Reshaping a minibinder for a DUF756 protein

The target is a DUF756 domain-containing protein from Stenotrophomonas.

Target sequence: MTRDAEALHLELRCDGAAAVLQVYDQLQLEAIPRRYTVSPGAVLRDTWNVDDERGYDLWLLGPNGFHRRYQGEAGAAPVQAALTRSGDEICLQLDNPDGRAVSVDVRPMAYPAHMPTRRVELPAGGRAEIRWAATPTSGWYDLEIVQTGASQRLAGRMENGRPGTTDPAMGTQAMVFHLG

Starting binder sequence: GREREREKRREARRLLREIRRALMKRSPTIYEGSRFHNLETIAYDNPGDERLEKRLEELLEEVQ

The two are predicted to dock like this:
């Protein structure tokens, strides 16, 4: 029996001021975090190994409440999740890059009256969008995306840029790709 | 001197590990994540900060 090597690709970008992100491997508590400095307009990419038995568990922290967590089993095929904002609307884009259909549950970790609670069925290669108003939470969001064998937490604030305001966390995004 | 500074860095790293362990048991809030990020940043940028250890101990007690 042959086991395949598995890896997660992490993609980091920032549209506003530069951001420092820290990524902790929760399966290796004694390891120091990896640190990334993301310049505005740049895209940083890195690779994280997936343990054959324990899978992966990454906790990513940034400024201004930016928070991601990516958990899964070895062999998991997590959906790709990205957040955008246009005016007062926040959009969660979901892509299923896998060759199998997936059911994902999107649910609030905070602000339950103002965050989506939704089950989404995605065929192989499918895409979906979930939209909600940013104003009731002043752009703050905190939600979890759960599927068989994997979960993600997305928390932070989607600010709509204001003249004369300095916000070092504007436009910070992270995305994880599972290659196995 | 240098020995004391090395001891401070080791203790800060120990406290950060314990806080992180506690937070992961119960899904941290945005506020708890922000406090952890700020203190970890101080530990990285200014490990000699005189109040760092106390602030870490306070956070650990809050999240346990």
């Amino acid at each position: 029996m042959t086991r395949d090597a598995e890896a997660l690709h992490l993609e980091l970008r920032c549209d506003g001021a530069a951001a420092v992100l820290q990524v902790y491997d929760q399966l290796q508590l004694e390891a120091i975090p990896r640190r990334y400095t993301v310049s505005p307009g740049a895209v940083l990419r890195d690779t994280w190994n997936v343990d054959d038995e324990r899978g992966y568990d990454l906790w990513l922290l940034g400024p201004n409440g930016f928070h991601r967590r990516y958990q899964g089993e070895a062999g998991a095929a997590p959906v790709q999740a990205a957040l955008t904002r246009s005016g007062d609307e926040i959009c969660l884009q979901l892509d299923n890059p896998d060759g199998r259909a997936v059911s994902v549950d999107v649910r609030p970790m905070a602000y339950p009256a103002h965050m989506p609670t939704r089950r989404v069925e995605l065929p192989a290669g499918g895409r979906a969008e979930i939209r909600w108003a940013a104003t009731p939470t002043s752009g703050w969001y905190d939600l979890e995306i759960v599927q068989t064998g994997a979960s993600q937490r997305l928390a932070g604030r989607m600010e709509n840029g204001r003249p004369g305001t300095t916000d070092p966390a504007m436009g910070t995004q992270a995305m994880v790709f599972h290659l196995g | 001197g240098r020995e004391r500074e090395r001891e401070k860095r080791r203790e800060a790293r120990r406290l950060l590990r314990e806080i992180r362990r506690a937070l992961m048991k119960r899904s941290p809030t945005i506020y708890e994540g922000s406090r952890f990020h700020n203190l970890e940043t101080i530990a990285y940028d200014n490990p000699g900060d005189e109040r760092l250890e106390k602030r870490l101990e306070e956070l650990l007690e809050e999240v346990q």

All structures and binding changes here are computed predictions, not measurements.

The first mutant, R13→Q + S27→Q, is predicted to be neutral relative to the starting binder, which remains the reference (the best design so far). R13 only grazes the target, so little is lost there. In the binder's loop, Q27 packs against target M109 and hydrogen-bonds to target R153, both of which serine hardly reaches, but with no net benefit.

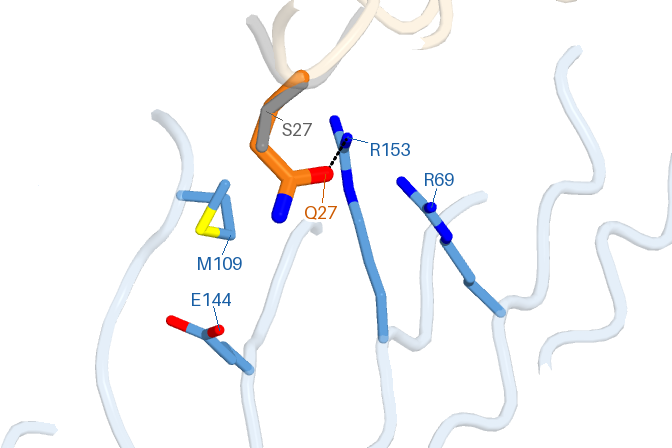
S27→Q near target M109 and R153, with the old side chain gray, the new one orange and target residues blue. These views use one predicted model apiece and draw its polar contacts as dashes; a bond that most other predictions lack is treated as absent in the text.

R20→D + L23→Y is predicted to weaken binding greatly. In the reference, R20 on the binder's first helix lies against target Y24, Q26, L29 and W59, hydrogen-bonding to Q26 and the L29 backbone, while L23 rests on W59. Short, acidic aspartate probably cannot stand in for arginine, and tyrosine may crowd W59, but the mutant has no reliable pose to check.

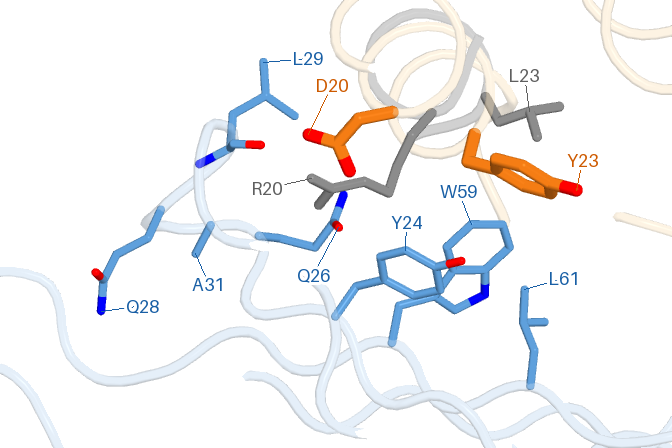
R20→D + L23→Y overlaid on the reference pose, near target Y24, Q26, L29 and W59.

For M24→A + R51→K, the predicted effect is neutral. Alanine gives up most of methionine's packing against target Q26, W59 and R69, while binder R20 trades some packing for backbone hydrogen bonds and R21 gains a salt bridge to target E30. Position 51 stays out of the interface. Methionine looks dispensable, though the reference is unchanged.

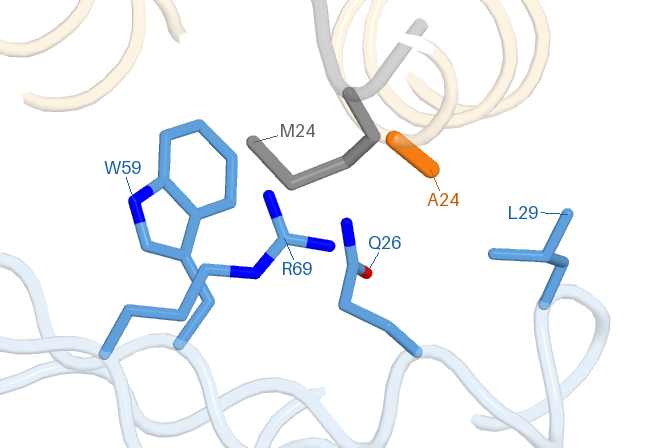
M24→A beside target Q26, L29, W59 and R69.

R17→Q + M24→F + G33→R + E40→K is predicted to be strongly deleterious. It removes the salt bridges from binder R17 to target E30 and from binder E40 to target R35, and puts bulky side chains near target W59. Lysine beside R35 could also be repelled. With no trustworthy pose, these explanations cannot be separated.

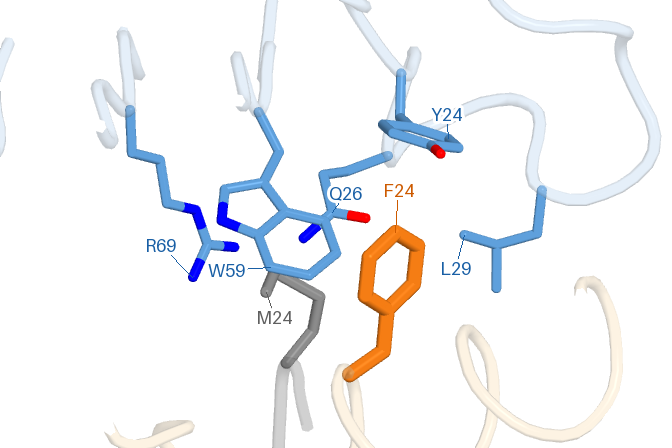
M24→F among target Y24, Q26, W59 and R69.

Y44→W + N46→Y is predicted to strengthen binding, and it becomes the reference. On the binder's second helix, W44 keeps tyrosine's packing against target R35 and extends it to target I32. Binder E40 also gains a hydrogen bond to target Y24, while S34 loses one to target G65. Y46 makes no lasting contact, so the broader ring at 44 is the likelier contributor, though it is not tested alone.

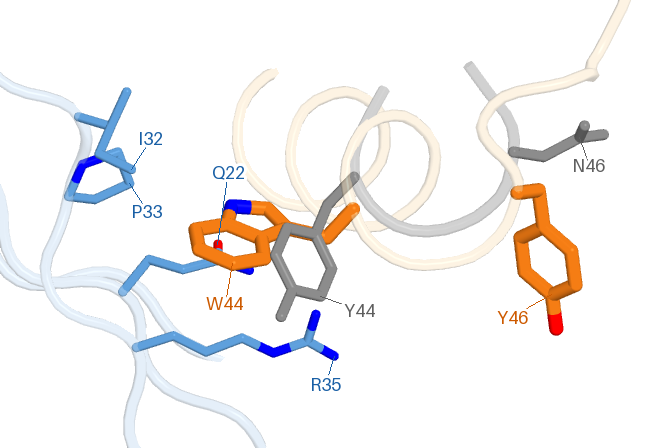
Y44→W + N46→Y, with target Q22, I32, P33 and R35.

Next, R20→Y + P28→Y + I30→K is predicted to weaken binding sharply. Besides R20's hydrogen bonds, it disturbs the binder's loop and the start of its second helix. In the reference, P28 sits on target W59 with its backbone bonded to target R153, and I30 nestles among target G65, W140, D142 and A155. Lysine may be too polar for that niche, but no dependable pose emerges.

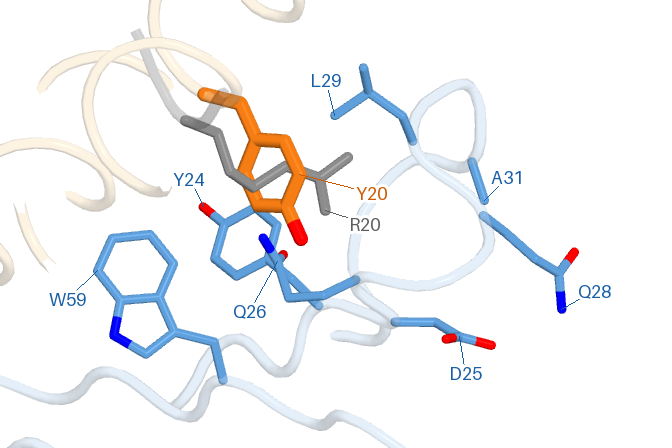
R20→Y overlaid on the reference pose, near target Y24, D25, Q26 and L29.

S27→D + G33→L + H37→Y is predicted to be beneficial, and all three mutations carry forward. Where glycine hardly touches the target, L33 packs against W59, L61 and H67. Y37 keeps histidine's hydrogen bond to the target V20 backbone and its packing on L61 and G62, and now also lies against Q22 and P63. D27 settles against target M109. Fuller coverage of the target's hydrophobic strand surface plausibly explains the gain.

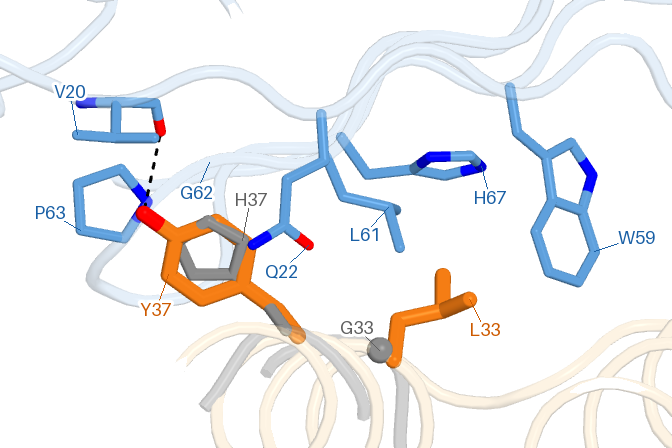
H37→Y + G33→L against target V20, W59, L61, P63 and H67.

With Y37→L + E40→L, the prediction is strongly deleterious. Leucine can make neither Y37's hydrogen bond to target V20 nor E40's to target Y24. The mutant cannot be placed with confidence, but the result suggests that this stretch needs polar groups as well as packing.

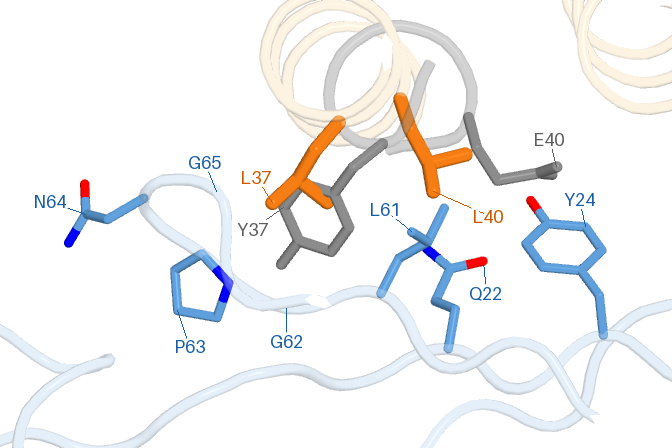
Y37→L + E40→L near target Q22, Y24, L61 and P63.

R17→K + P28→I + F36→D + E40→S is likewise predicted to weaken binding greatly, with no reliable pose. Aspartate puts a charge where F36 packs against target Y24 and L61, probably a costly exchange. Losing the loop's rigid proline and shortening the side chains that reach target E30 and Y24 could also matter.

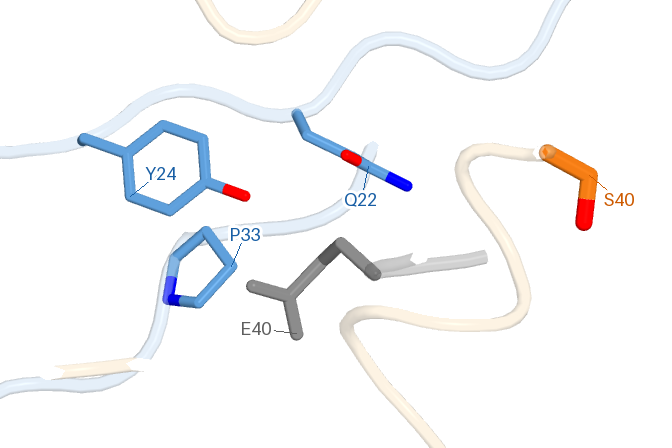
E40→S overlaid on the reference pose, beside target Q22, Y24 and P33.

M24→A + S34→D + E40→Q + T41→N is predicted to strengthen binding, giving a new reference. S34 only brushes target G65, whereas D34 packs against N64 and G65 and hydrogen-bonds to their backbone, a natural partner for a carboxylate. Q40 keeps its packing on target Q22 but lets go of Y24 and P33, and N41 preserves threonine's hydrogen bond to Q22. Since A24 earlier appeared in a neutral mutant, D34 is an appealing but unproven explanation.

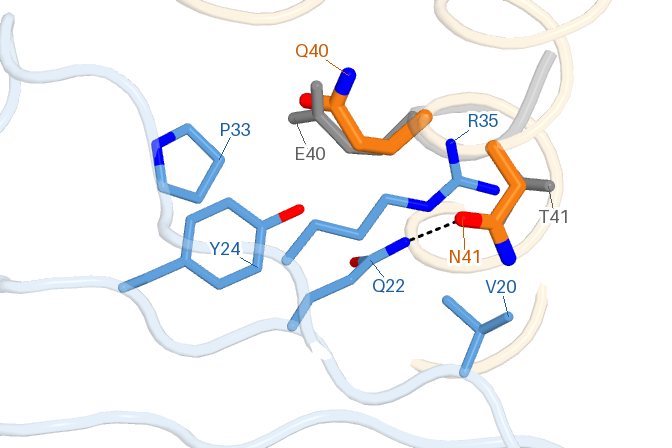
E40→Q + T41→N near target Q22, Y24 and R35.

R20→K + L23→Q + Q40→E + D45→L is predicted to be highly deleterious. In the reference, R20 hydrogen-bonds to target Q26 and to the backbone of D25, Q28, L29 and A31. K20 retains only packing against target Y24, suggesting that positive charge cannot replace arginine's branched set of hydrogen-bond donors. The pose shifts, Q23 leaves target W59, E40 leaves target Q22, and L45 forfeits a salt bridge to target R35. Glutamate at 40 served earlier references, so its detachment may just follow the shift.

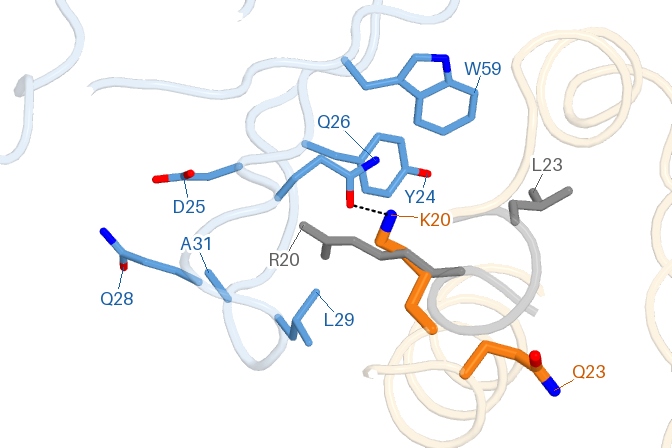
R20→K + L23→Q beside target D25, Q26, L29, A31 and W59.

R20→Y + F36→A is predicted to weaken binding, though less severely. Y20 packs against target Y24, L29, W59 and L61 but makes none of arginine's hydrogen bonds. A36 no longer reaches target Y24 or L61, and binder W44 loses some packing too. The new ring apparently cannot make up for these losses.

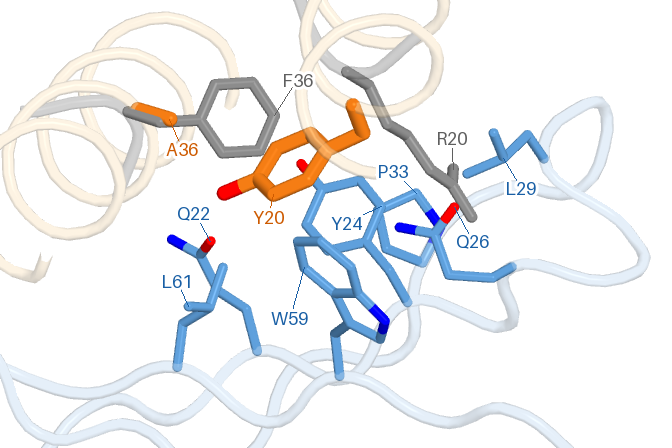
R20→Y + F36→A around target Y24, L29, W59 and L61.

A large loss of binding is predicted for I30→P + F36→I + Y37→H + I42→R. P30 loses target W140 and only skims the rest of isoleucine's niche. I36 holds target L61 but not Y24, and H37 keeps the bond to target V20 but not the packing on P63. Position 42 contacts nothing steadily either way. Binder R20 also loses several backbone bonds, so poorer packing on one helix may unsettle the other.

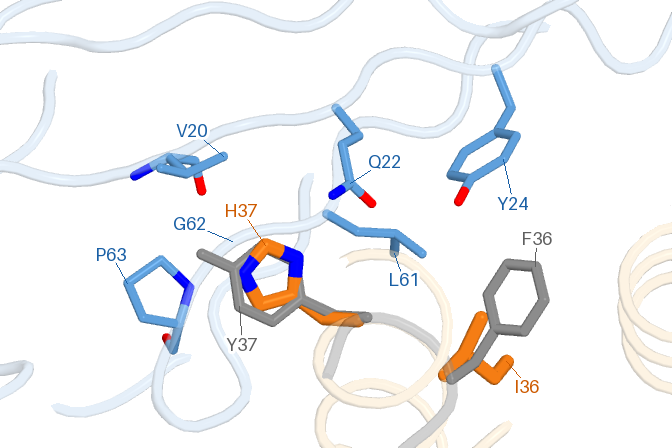
Y37→H + F36→I near target V20, Y24, L61 and P63.

L23→Q + Y37→K is predicted to be strongly deleterious. Glutamine replaces the nonpolar side chain resting on target W59, and lysine replaces the flat ring spanning target V20, Q22, L61, G62 and P63. Both probably suit these surfaces poorly, though there is no credible pose to confirm it.

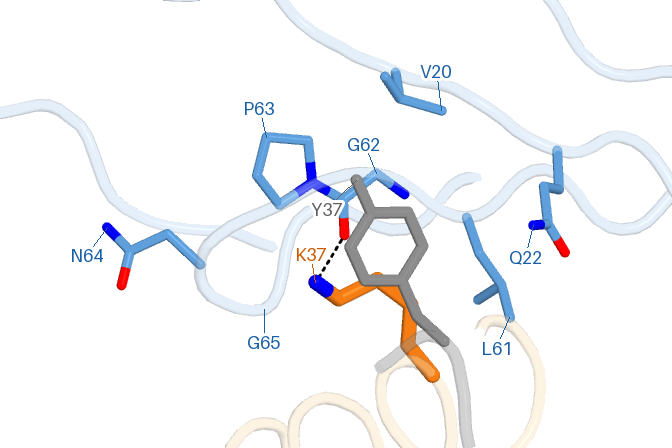
Y37→K near target V20, Q22, L61 and P63.

R20→M + T29→V + I30→K + L33→Y is predicted to weaken binding substantially. M20 packs against target Y24, L29 and W59 without arginine's hydrogen bonds, and K30 retains only target W140. With V29 in place, the binder's loop comes away from target M109, W59 and R153. Y33 keeps leucine's partners, so the contacts point to the other positions.

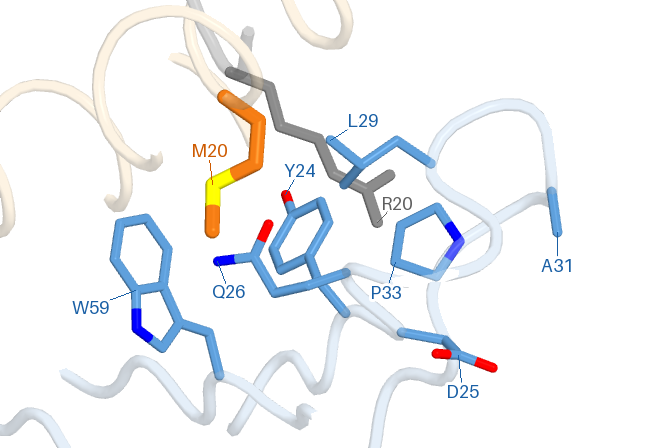
R20→M among target Y24, Q26, L29 and W59.

The best design overall carries M24→A + S27→D + G33→L + S34→D + H37→Y + E40→Q + T41→N + Y44→W + N46→Y. It is predicted to bind much more strongly than the starting binder, with a confidently modelled interface.

Final binder sequence: GREREREKRREARRLLREIRRALAKRDPTIYELDRFYNLQNIAWDYPGDERLEKRLEELLEEVQ

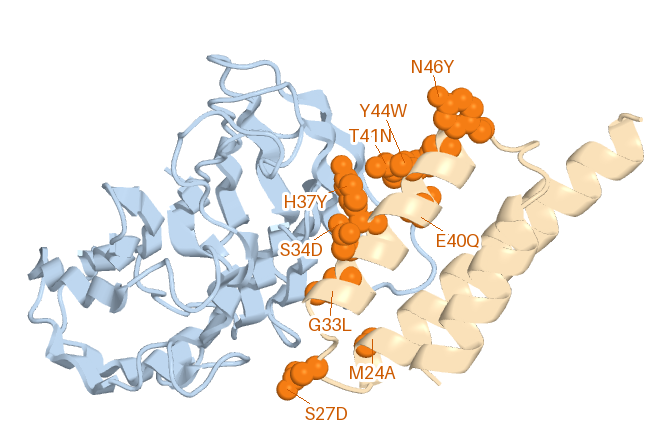
The final complex, with the target pale blue, the binder pale orange and side chains that differ from the start as orange spheres.

The predictions favor arginine at binder position 20, hydrogen-bonded into the target loop around Q26 and L29, with R17 and R21 facing target E30. They favor nonpolar L23, P28, L33 and F36 over the target's Y24, W59 and L61, and I30 beside target W140 and A155. Along the second helix, they favor aspartate at 34 for the target's N64 and G65 backbone, tyrosine at 37 for both packing and hydrogen bonding, and polar residues at 40 and 41 near target Q22. W44 and D45 meet target R35, while position 24 can be small.

The changes to avoid, by these predictions, are replacing R20, putting polar or charged side chains at 23, 30 or 36, and giving up the rings at 28, 36 or 37. Every mutant combines several mutations, so these preferences rest on recurring patterns and modelled contacts, not on isolated effects.